# Mutating a nanobody against ribosomal protein bS6

The target is bS6, a protein of the small ribosomal subunit, from the Microgenomates group. The site is mainly a β-sheet face, bordered by loops and a helix.

Target sequence: MIILQLQKMSYNLTLVLKSTLNTEDRKKISQKVKSNFDKAKITQSDWGQKALAYPIKREASGVFINMDIETEERLKSDFEKTLNSDSNILRHLLIRTN

Starting nanobody: QVQLQESGGGLVQAGGSLRLSCAAAGRIDDDYVMGWFRQAPGKEREFVGTMVLAVGSTYYADSVKGRFIISRDNAKNTVYLQMNSLKPEDTAVYYCAAFRLSSSPTQPEGYWGQGTQVTVSS

A model of the two together, with the target as the first chain:
């Protein structure tokens, strides 16, 4: 018997958050983003605050967070809309890595 | 509008090194993530690594981690891929890409170079 193995999906997500958020709020946003995945291994890297070349939504700096996401399920079609609906997320970039 | 041109590909023996260059024309400062991808014959395009230009942080595929290094010149118009300890399975056409950080609901439209061939012989 040959067992079909589901193809794992791998993504890299960069988030730029408002720099005015405190540490607790940044963690809440990160957890909200992660909650979009049922069975995923997610490794988060905090890259710190950086001045932006141009203001985004009146913000002159942003907090950069990176997530390495391994999942067995296809990404939900409304995931990026969910990110766009959060005013604390200034920008994001999702790249498929496999 | 961004135009990308890769260079530095060629033939190299296993264990050797090559450095690829990605020269950019147009505006790619701070708002972009620069990426390297590769495509071997008969296979889908594979992610190699990225550099988020605003912070200089890099991320690599597991298959190249520790062997490949992305860097950027002082003029901020060229991104490099230093490839060390090359293996025959690294043989592919290598593409440079620029992705604008975006709040759009889909993956942002990327700019792509034409590719440069890397061939690693045993």
């Amino acid at each position: 018997m040959i067992i079909l193995q589901l193809q794992k999906m791998s993504y890299n997500l960069t988030l730029v958050l408002k720099s005015t958020l405190n540490t607790e709020d940044r963690k809440k946003i990160s957890q909200k983003v992660k909650s979009n995945f049922d069975k995923a291994k997610i490794t988060q890297s905090d890259w710190g605050q950086k001045a932006l070349a141009y203001p985004i939504k009146r913000e002159a700096s942003g907090v950069f967070i990176n997530m390495d996401i391994e999942t067995e399920e296809r990404l939900k079609s409304d995931f990026e809309k969910t990110l766009n609906s959060d005013s604390n997320i200034l920008r994001h970039l999702l790249i498929r890595t496999n | 509008q961004v135009q990308l041109q890769e260079s530095g590909g060629g033939l190299v023996q296993a264990g050797g090194s090559l450095r690829l260059s990605c020269a950019a024309a147009g505006r790619i400062d701070d708002d972009y993530v620069m990426g390297w991808f590769r495509q071997a014959p008969g296979k889908e395009r594979e992610f190699v690594g990225t550099m988020v230009l605003a912070v200089g942080s890099t991320y690599y595929a597991d298959s190249v981690k520790g062997r490949f290094i992305i860097s950027r010149d002082n003029a901020k118009n060229t991104v490099y891929l230093q490839m060390n300890s090359l293996k025959p399975e690294d043989t592919a056409v290598y593409y440079c890409a620029a992705f604008r950080l975006s709040s759009s609901p889909t993956q942002p439209e990327g700019y792509w170079g034409q590719g440069t061939q890397v061939t690693v012989s045993s």

Numbering is sequential along each chain and follows no antibody scheme. Initially, the binder's CDR2 covers target W47 and F64, CDR3 runs along target R91 to I95, and CDR1 reaches target Y54, R91 and L93. Every structure here, and every gain, loss or tie, is computed rather than measured.

## Candidate 1: S57→P and F99→L

Binder S57 in CDR2 rests against target W47, and F99 in CDR3 against target L93 and I95. Benchmarked against the starting design, the double mutant ranks about equally for predicted binding and is set aside. P57 keeps W47, while L99 reaches only L93, suggesting that its contact with I95 is dispensable.

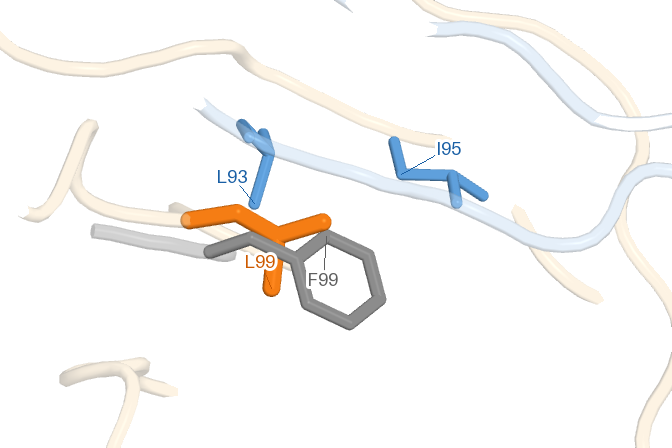
F99→L beside target L93 and I95, with the old side chain gray, the new one orange and target residues blue. Each close-up shows one of several predicted models, with close polar atoms joined by dashes; the text goes by what most predictions agree on, which may be fewer bonds.

## Candidate 2: P105→G

P105 in CDR3 only grazes target E80 and N84. Judged against the starting design, the variant's predicted hold is firmer, and G105 is carried forward. Glycine makes no lasting target contact, while binder Y59 gains target T97 and binder L101 loses target L93. Removing proline's rigid ring may let the loop settle more favorably.

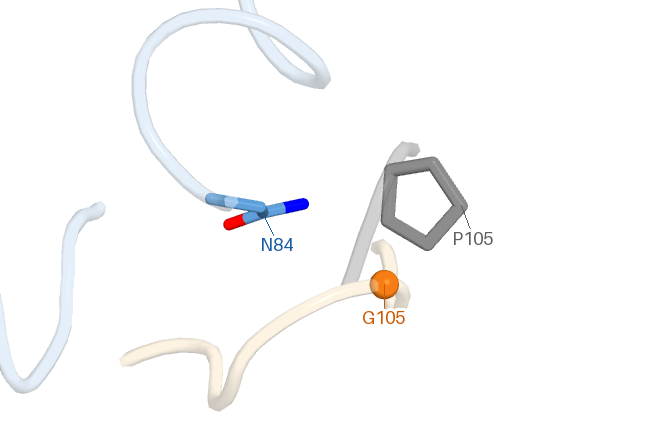
P105→G near target N84, with the old binder overlaid on the new pose.

## Candidate 3: S102→I and S104→R

In CDR3, S102 hydrogen-bonds to the backbone of target H92, and S104 now has no stable partner. One would expect this variant to bind more tightly than the best design so far, and both mutations are kept. I102 retains the backbone-to-backbone bond and adds packing against H92. R104 lies against target N84 and S87, though near the similarly charged K57. Added packing probably helps, but this pair cannot show which mutation matters.

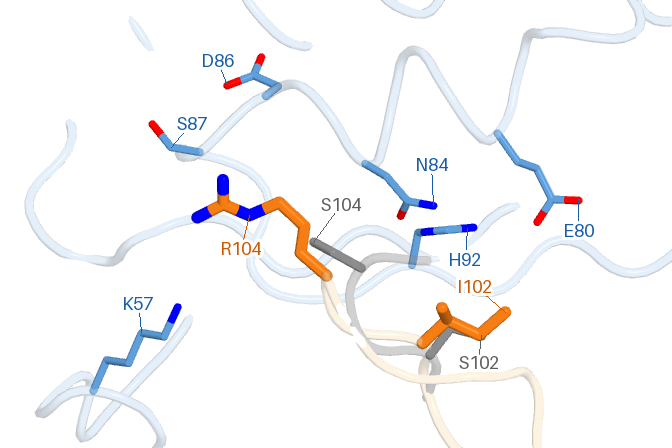
S102→I and S104→R with target K57, N84, S87 and H92.

## Candidate 4: T58→Y and Y59→R

In CDR2, T58 brushes target W47, while Y59 lies against target N12 and D68 and hydrogen-bonds to the latter. Relative to the best design so far, the pair is predicted to strongly disfavor complex formation and is dropped. Y58 finds no steady contact, and R59 forms a salt bridge with D68 but leaves N12. The charge pair may not repay the lost packing, although Y58 could also be responsible.

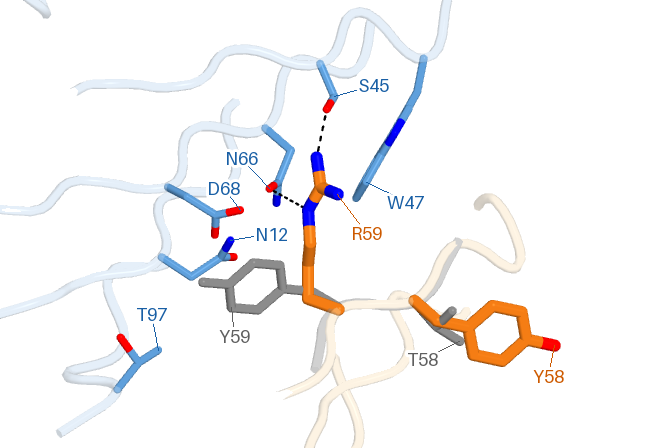
T58→Y and Y59→R with target N12, W47 and D68.

## Candidate 5: D29→S and Y59→H

D29 in CDR1 has no consistent target contact, while Y59 engages target N12 and D68. If both mutations are applied, predicted binding falls sharply, so neither is kept. S29 meets target Y54, and H59 touches D68 without the hydrogen bond or the N12 contact. A smaller, more polar ring may suit this spot poorly, though its effect is not isolated.

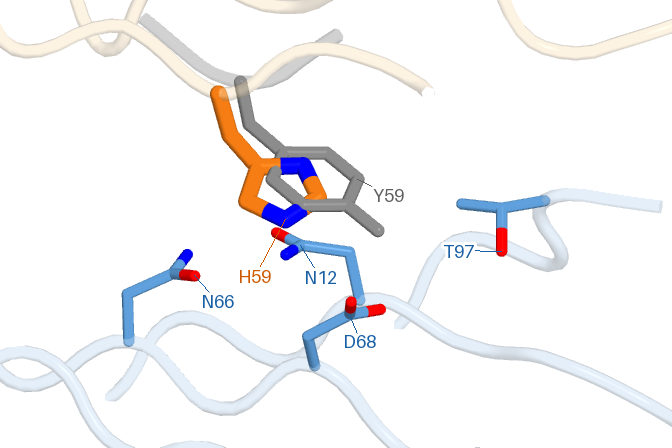
Y59→H with target N12, N66 and D68.

## Candidate 6: V52→I and I102→N

V52 in CDR2 sits against target W47 and F64, and I102 pairs with target H92. Benchmarked against the best design so far, the variant ranks far lower for predicted binding and is discarded. I52 loses F64, and N102 trades its H92 contacts for a backbone hydrogen bond to target R91. Either disruption could account for the decline.

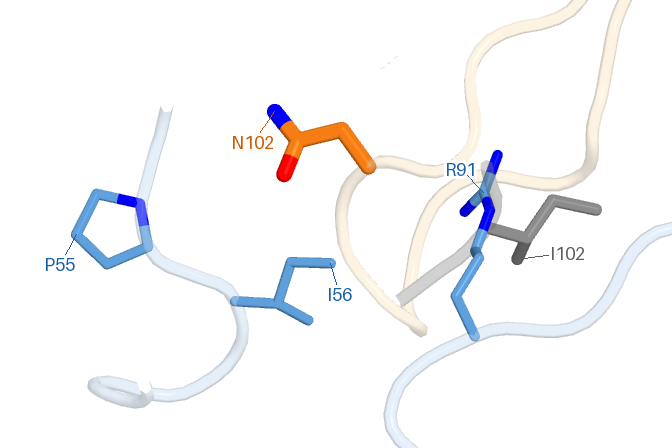
I102→N near target P55, I56 and R91, with the old binder overlaid on the new pose.

## Candidate 7: I102→S

This mutation restores serine where isoleucine presses against target H92, leaving R104 in place. The modelled hold is much looser than that of the best design so far, so I102 stays. S102 preserves the backbone bond but not the packing, and binder R104 slips off target S87. This isolates the isoleucine side chain as important, probably for covering H92 and steadying the loop.

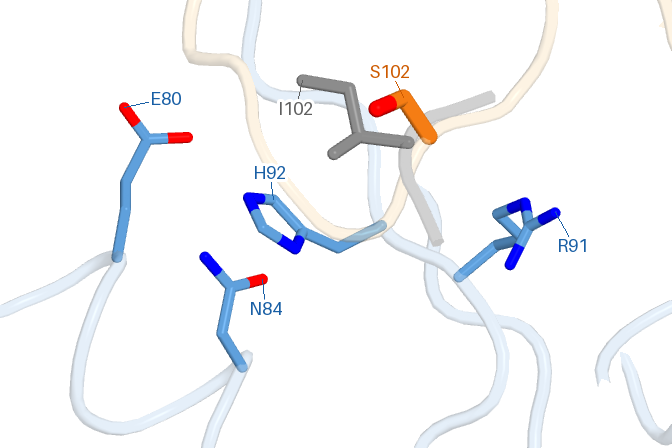
I102→S with target E80, N84, R91 and H92.

## Candidate 8: D30→G

D30 in CDR1 makes only glancing contact with target A53. One would expect the variant to bind about as tightly as the best design so far, which is retained. G30 is just as peripheral, so the acidic side chain apparently contributes little.

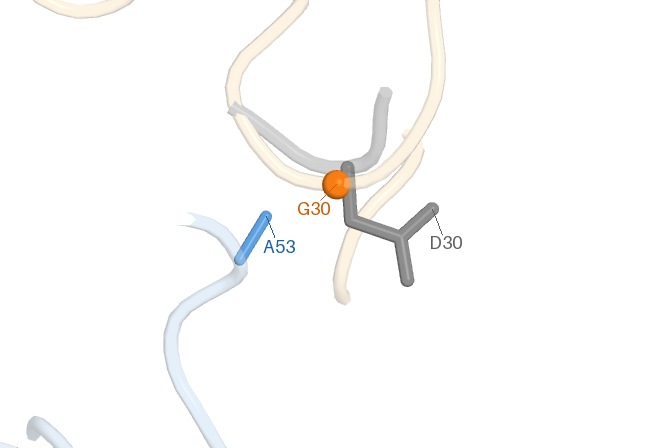
D30→G beside target A53.

## Candidate 9: D30→L and L101→A

D30 skims target A53, while L101 in CDR3 nestles against target T14 and R91. Relative to the best design so far, the pair is computed to strongly disfavor complex formation and is dropped. The binder cannot be placed reliably, so its new contacts are unknown. Losing leucine's bulk is a plausible cause, but L30 may contribute.

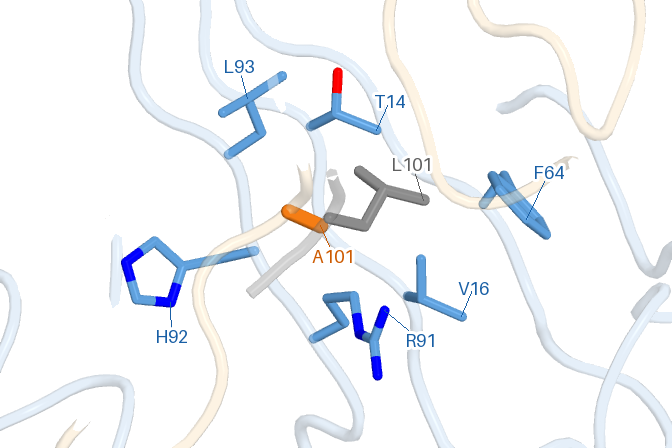
L101→A with target T14, F64, R91 and L93.

## Candidate 10: T50→W

T50 in CDR2 only just reaches target I95. With tryptophan here, predicted binding goes down steeply, and T50 stays. W50 touches target N12, L93 and I95, so the added contacts do not explain the result. The large ring may disturb the fit of its neighbors.

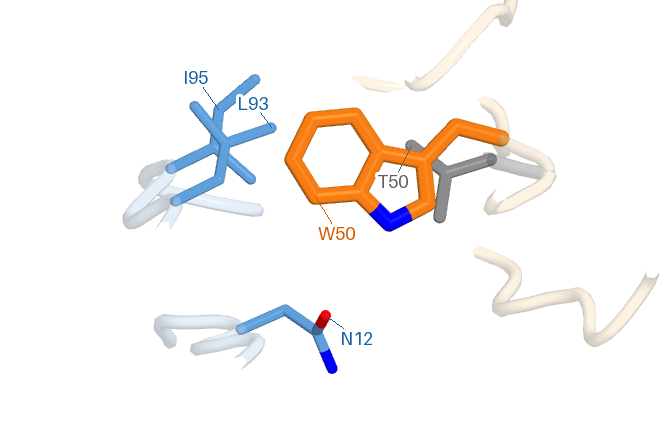
T50→W with target N12, L93 and I95.

## Candidate 11: T58→F and I102→Y

T58 lies at the edge of target W47, while I102 grips target H92. Against the best design so far, the variant ranks far lower for predicted binding and is rejected. F58 remains marginal, and Y102 loses the backbone bond, merely brushing target R91 and H92. Tyrosine may be too bulky for close backbone pairing, though F58 is not ruled out.

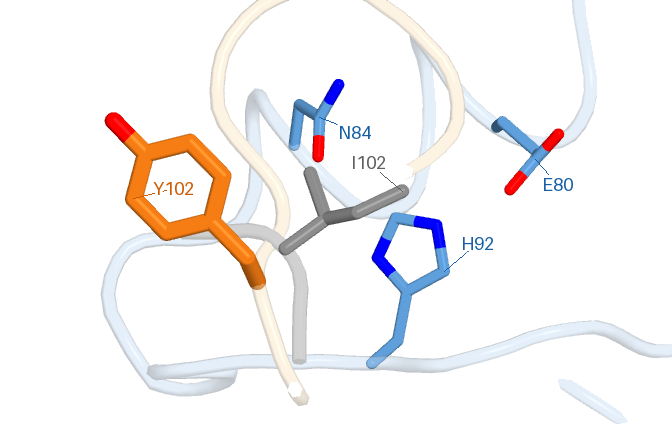
I102→Y with target E80, N84 and H92.

## Candidate 12: V52→F

V52 contacts the aromatic rings of target W47 and F64. Judged against the best design so far, the variant's predicted hold is far looser, so valine remains. F52 keeps W47 but exchanges F64 for target T14, which binder L101 loses. The larger side chain seems to intrude on CDR3's packing.

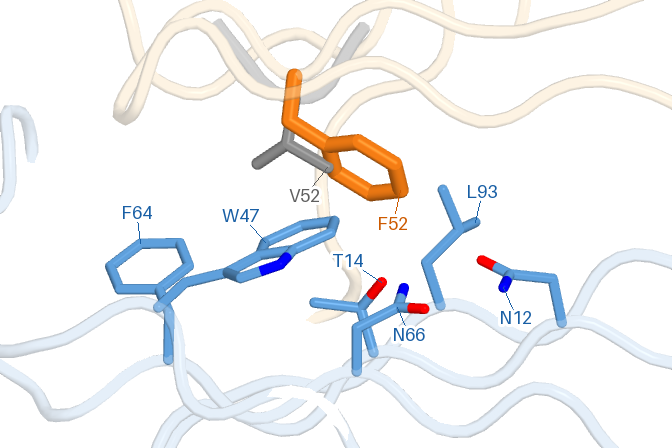
V52→F with target T14, W47 and F64.

## Candidate 13: S57→P and I102→G

S57 leans on target W47, and I102 on target H92. One would expect this variant to bind much more weakly than the best design so far, and it is not kept. P57 still meets W47, while G102 retains only the backbone bond. Since P57 was tolerated in candidate 1, losing the isoleucine side chain is the likelier cause.

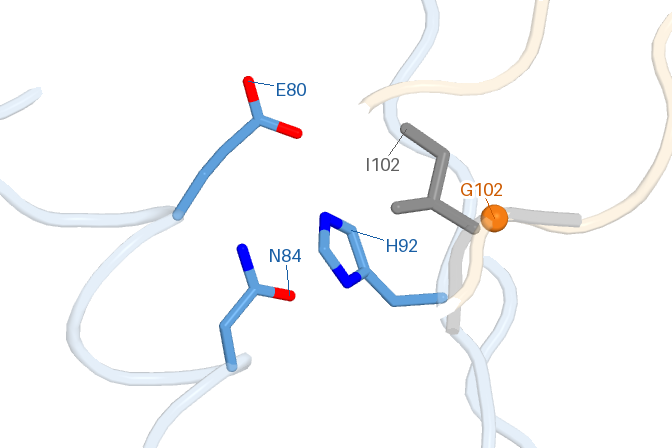
I102→G with target E80, N84 and H92.

## Candidate 14: R104→Q

R104 lies along target N84 and S87, near the positive K57. In the model, the mutation seems to leave complex formation about unchanged, and R104 stays. Q104 only lightly touches target N84 and L90. Either arginine adds little, or relief of charge repulsion offsets the lost packing.

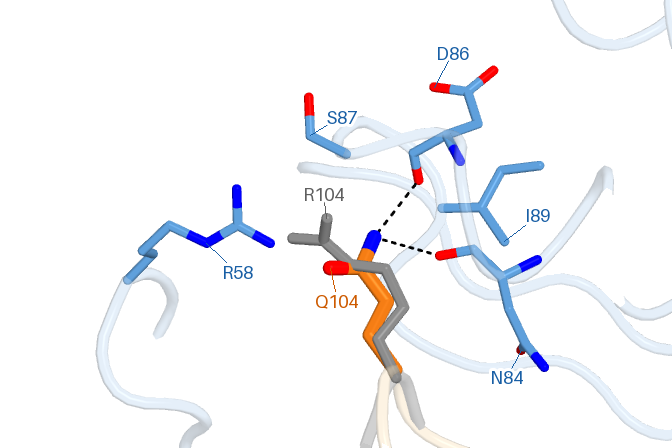
R104→Q with target N84, D86 and S87.

## Candidate 15: V33→L

V33 in CDR1 sits against target L93. If leucine replaces it, predicted binding goes down, so V33 is retained. L33 reaches both L93 and I95, and binder L101 regains L93. These contacts offer no clear reason for the decline.

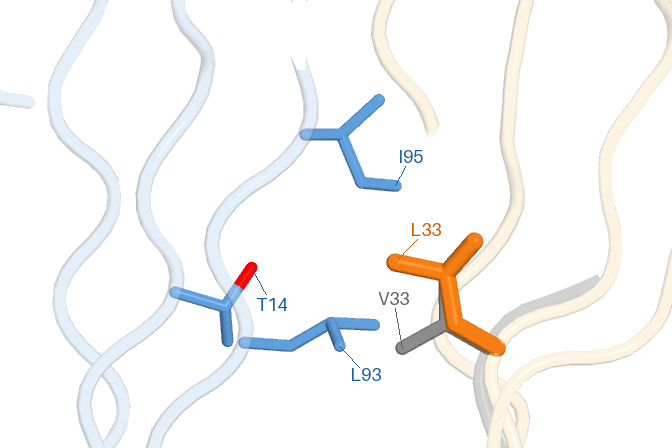
V33→L with target T14, L93 and I95.

## Candidate 16: V55→Y

V55 in CDR2 contacts target W47, K50 and F64. Benchmarked against the best design so far, the variant ranks lower for predicted binding and is set aside. Y55 keeps those partners and adds hydrogen bonds to the backbone of target W47 and G48. Those bonds may not repay the cost of stripping water from the polar groups.

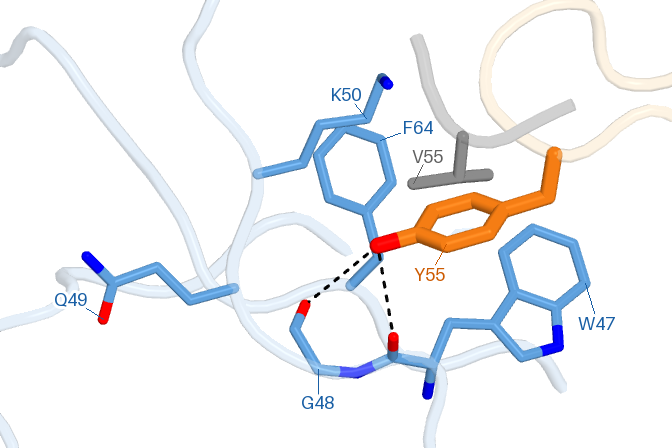
V55→Y with target W47, G48, K50 and F64.

## Candidate 17: L101→V

L101 reaches target T14 and R91. The variant's computed hold is far looser than that of the best design so far, so leucine stays. V101 touches target R91, H92 and L93 but no longer T14. Leucine's longer reach probably matters, consistent with the alanine in candidate 9.

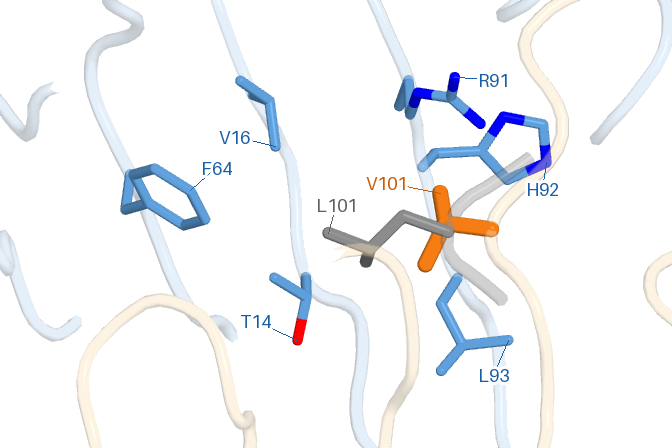
L101→V with target T14, R91, H92 and L93.

## Candidate 18: Y59→I and S103→K

Y59 contacts target N12 and hydrogen-bonds to D68, while S103 in CDR3 rests against target R91. Relative to the best design so far, the pair is predicted to favor complex formation, and both are adopted. I59 gives up D68, keeps N12 and gains target W47, while K103 stays on R91. Elsewhere, binder D29 hydrogen-bonds to target Y54 and binder L101 reaches target F64. Nonpolar packing may suit position 59 better than arginine or histidine does, but neither mutation can be credited alone.

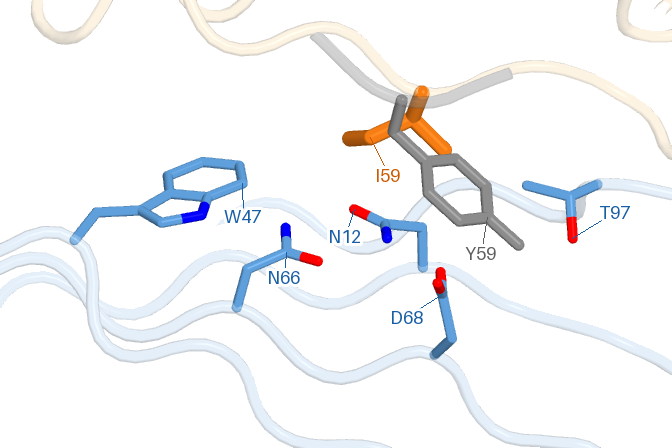
Y59→I with target N12, W47 and D68.

## The resulting design

Candidate 18 is the overall best, carrying Y59→I, S102→I, S103→K, S104→R and P105→G. Its predicted binding is far better than the starting design's, and its interface is modelled with confidence.

Final nanobody: QVQLQESGGGLVQAGGSLRLSCAAAGRIDDDYVMGWFRQAPGKEREFVGTMVLAVGSTIYADSVKGRFIISRDNAKNTVYLQMNSLKPEDTAVYYCAAFRLIKRGTQPEGYWGQGTQVTVSS

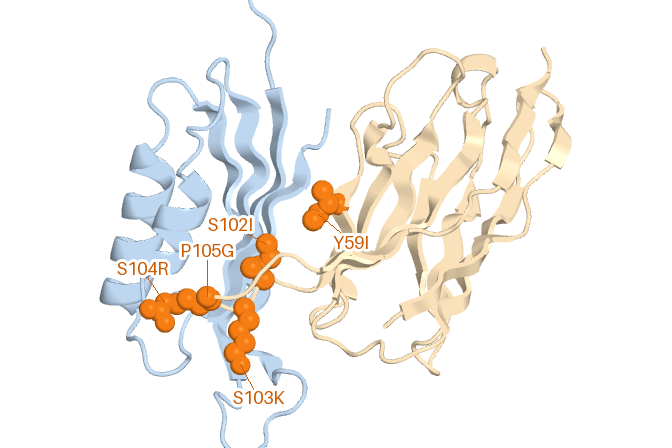
The final complex, with the target pale blue, the binder pale orange and side chains that differ from the start as orange spheres.

## What this target wants

The predictions favor closely fitted aliphatic side chains across the sheet. In binder CDR3, L101 spans target T14, F64, R91 and L93, while I102 combines packing with a backbone bond to target H92. Valines at binder positions 33, 52 and 55 cover target L93, W47 and F64. Binder D31 forms a salt bridge with target R91, though no mutation tests it.

The predictions also favor glycine at binder position 105 and, as a pair, I59 with K103. Position 30 tolerates glycine, and 104 glutamine. They disfavor shortening 101 or 102 and enlarging 33, 50, 52 or 55, even when contacts are added. Arginine or histidine at 59 and asparagine or tyrosine at 102 also look worth avoiding, although each appears only alongside another mutation.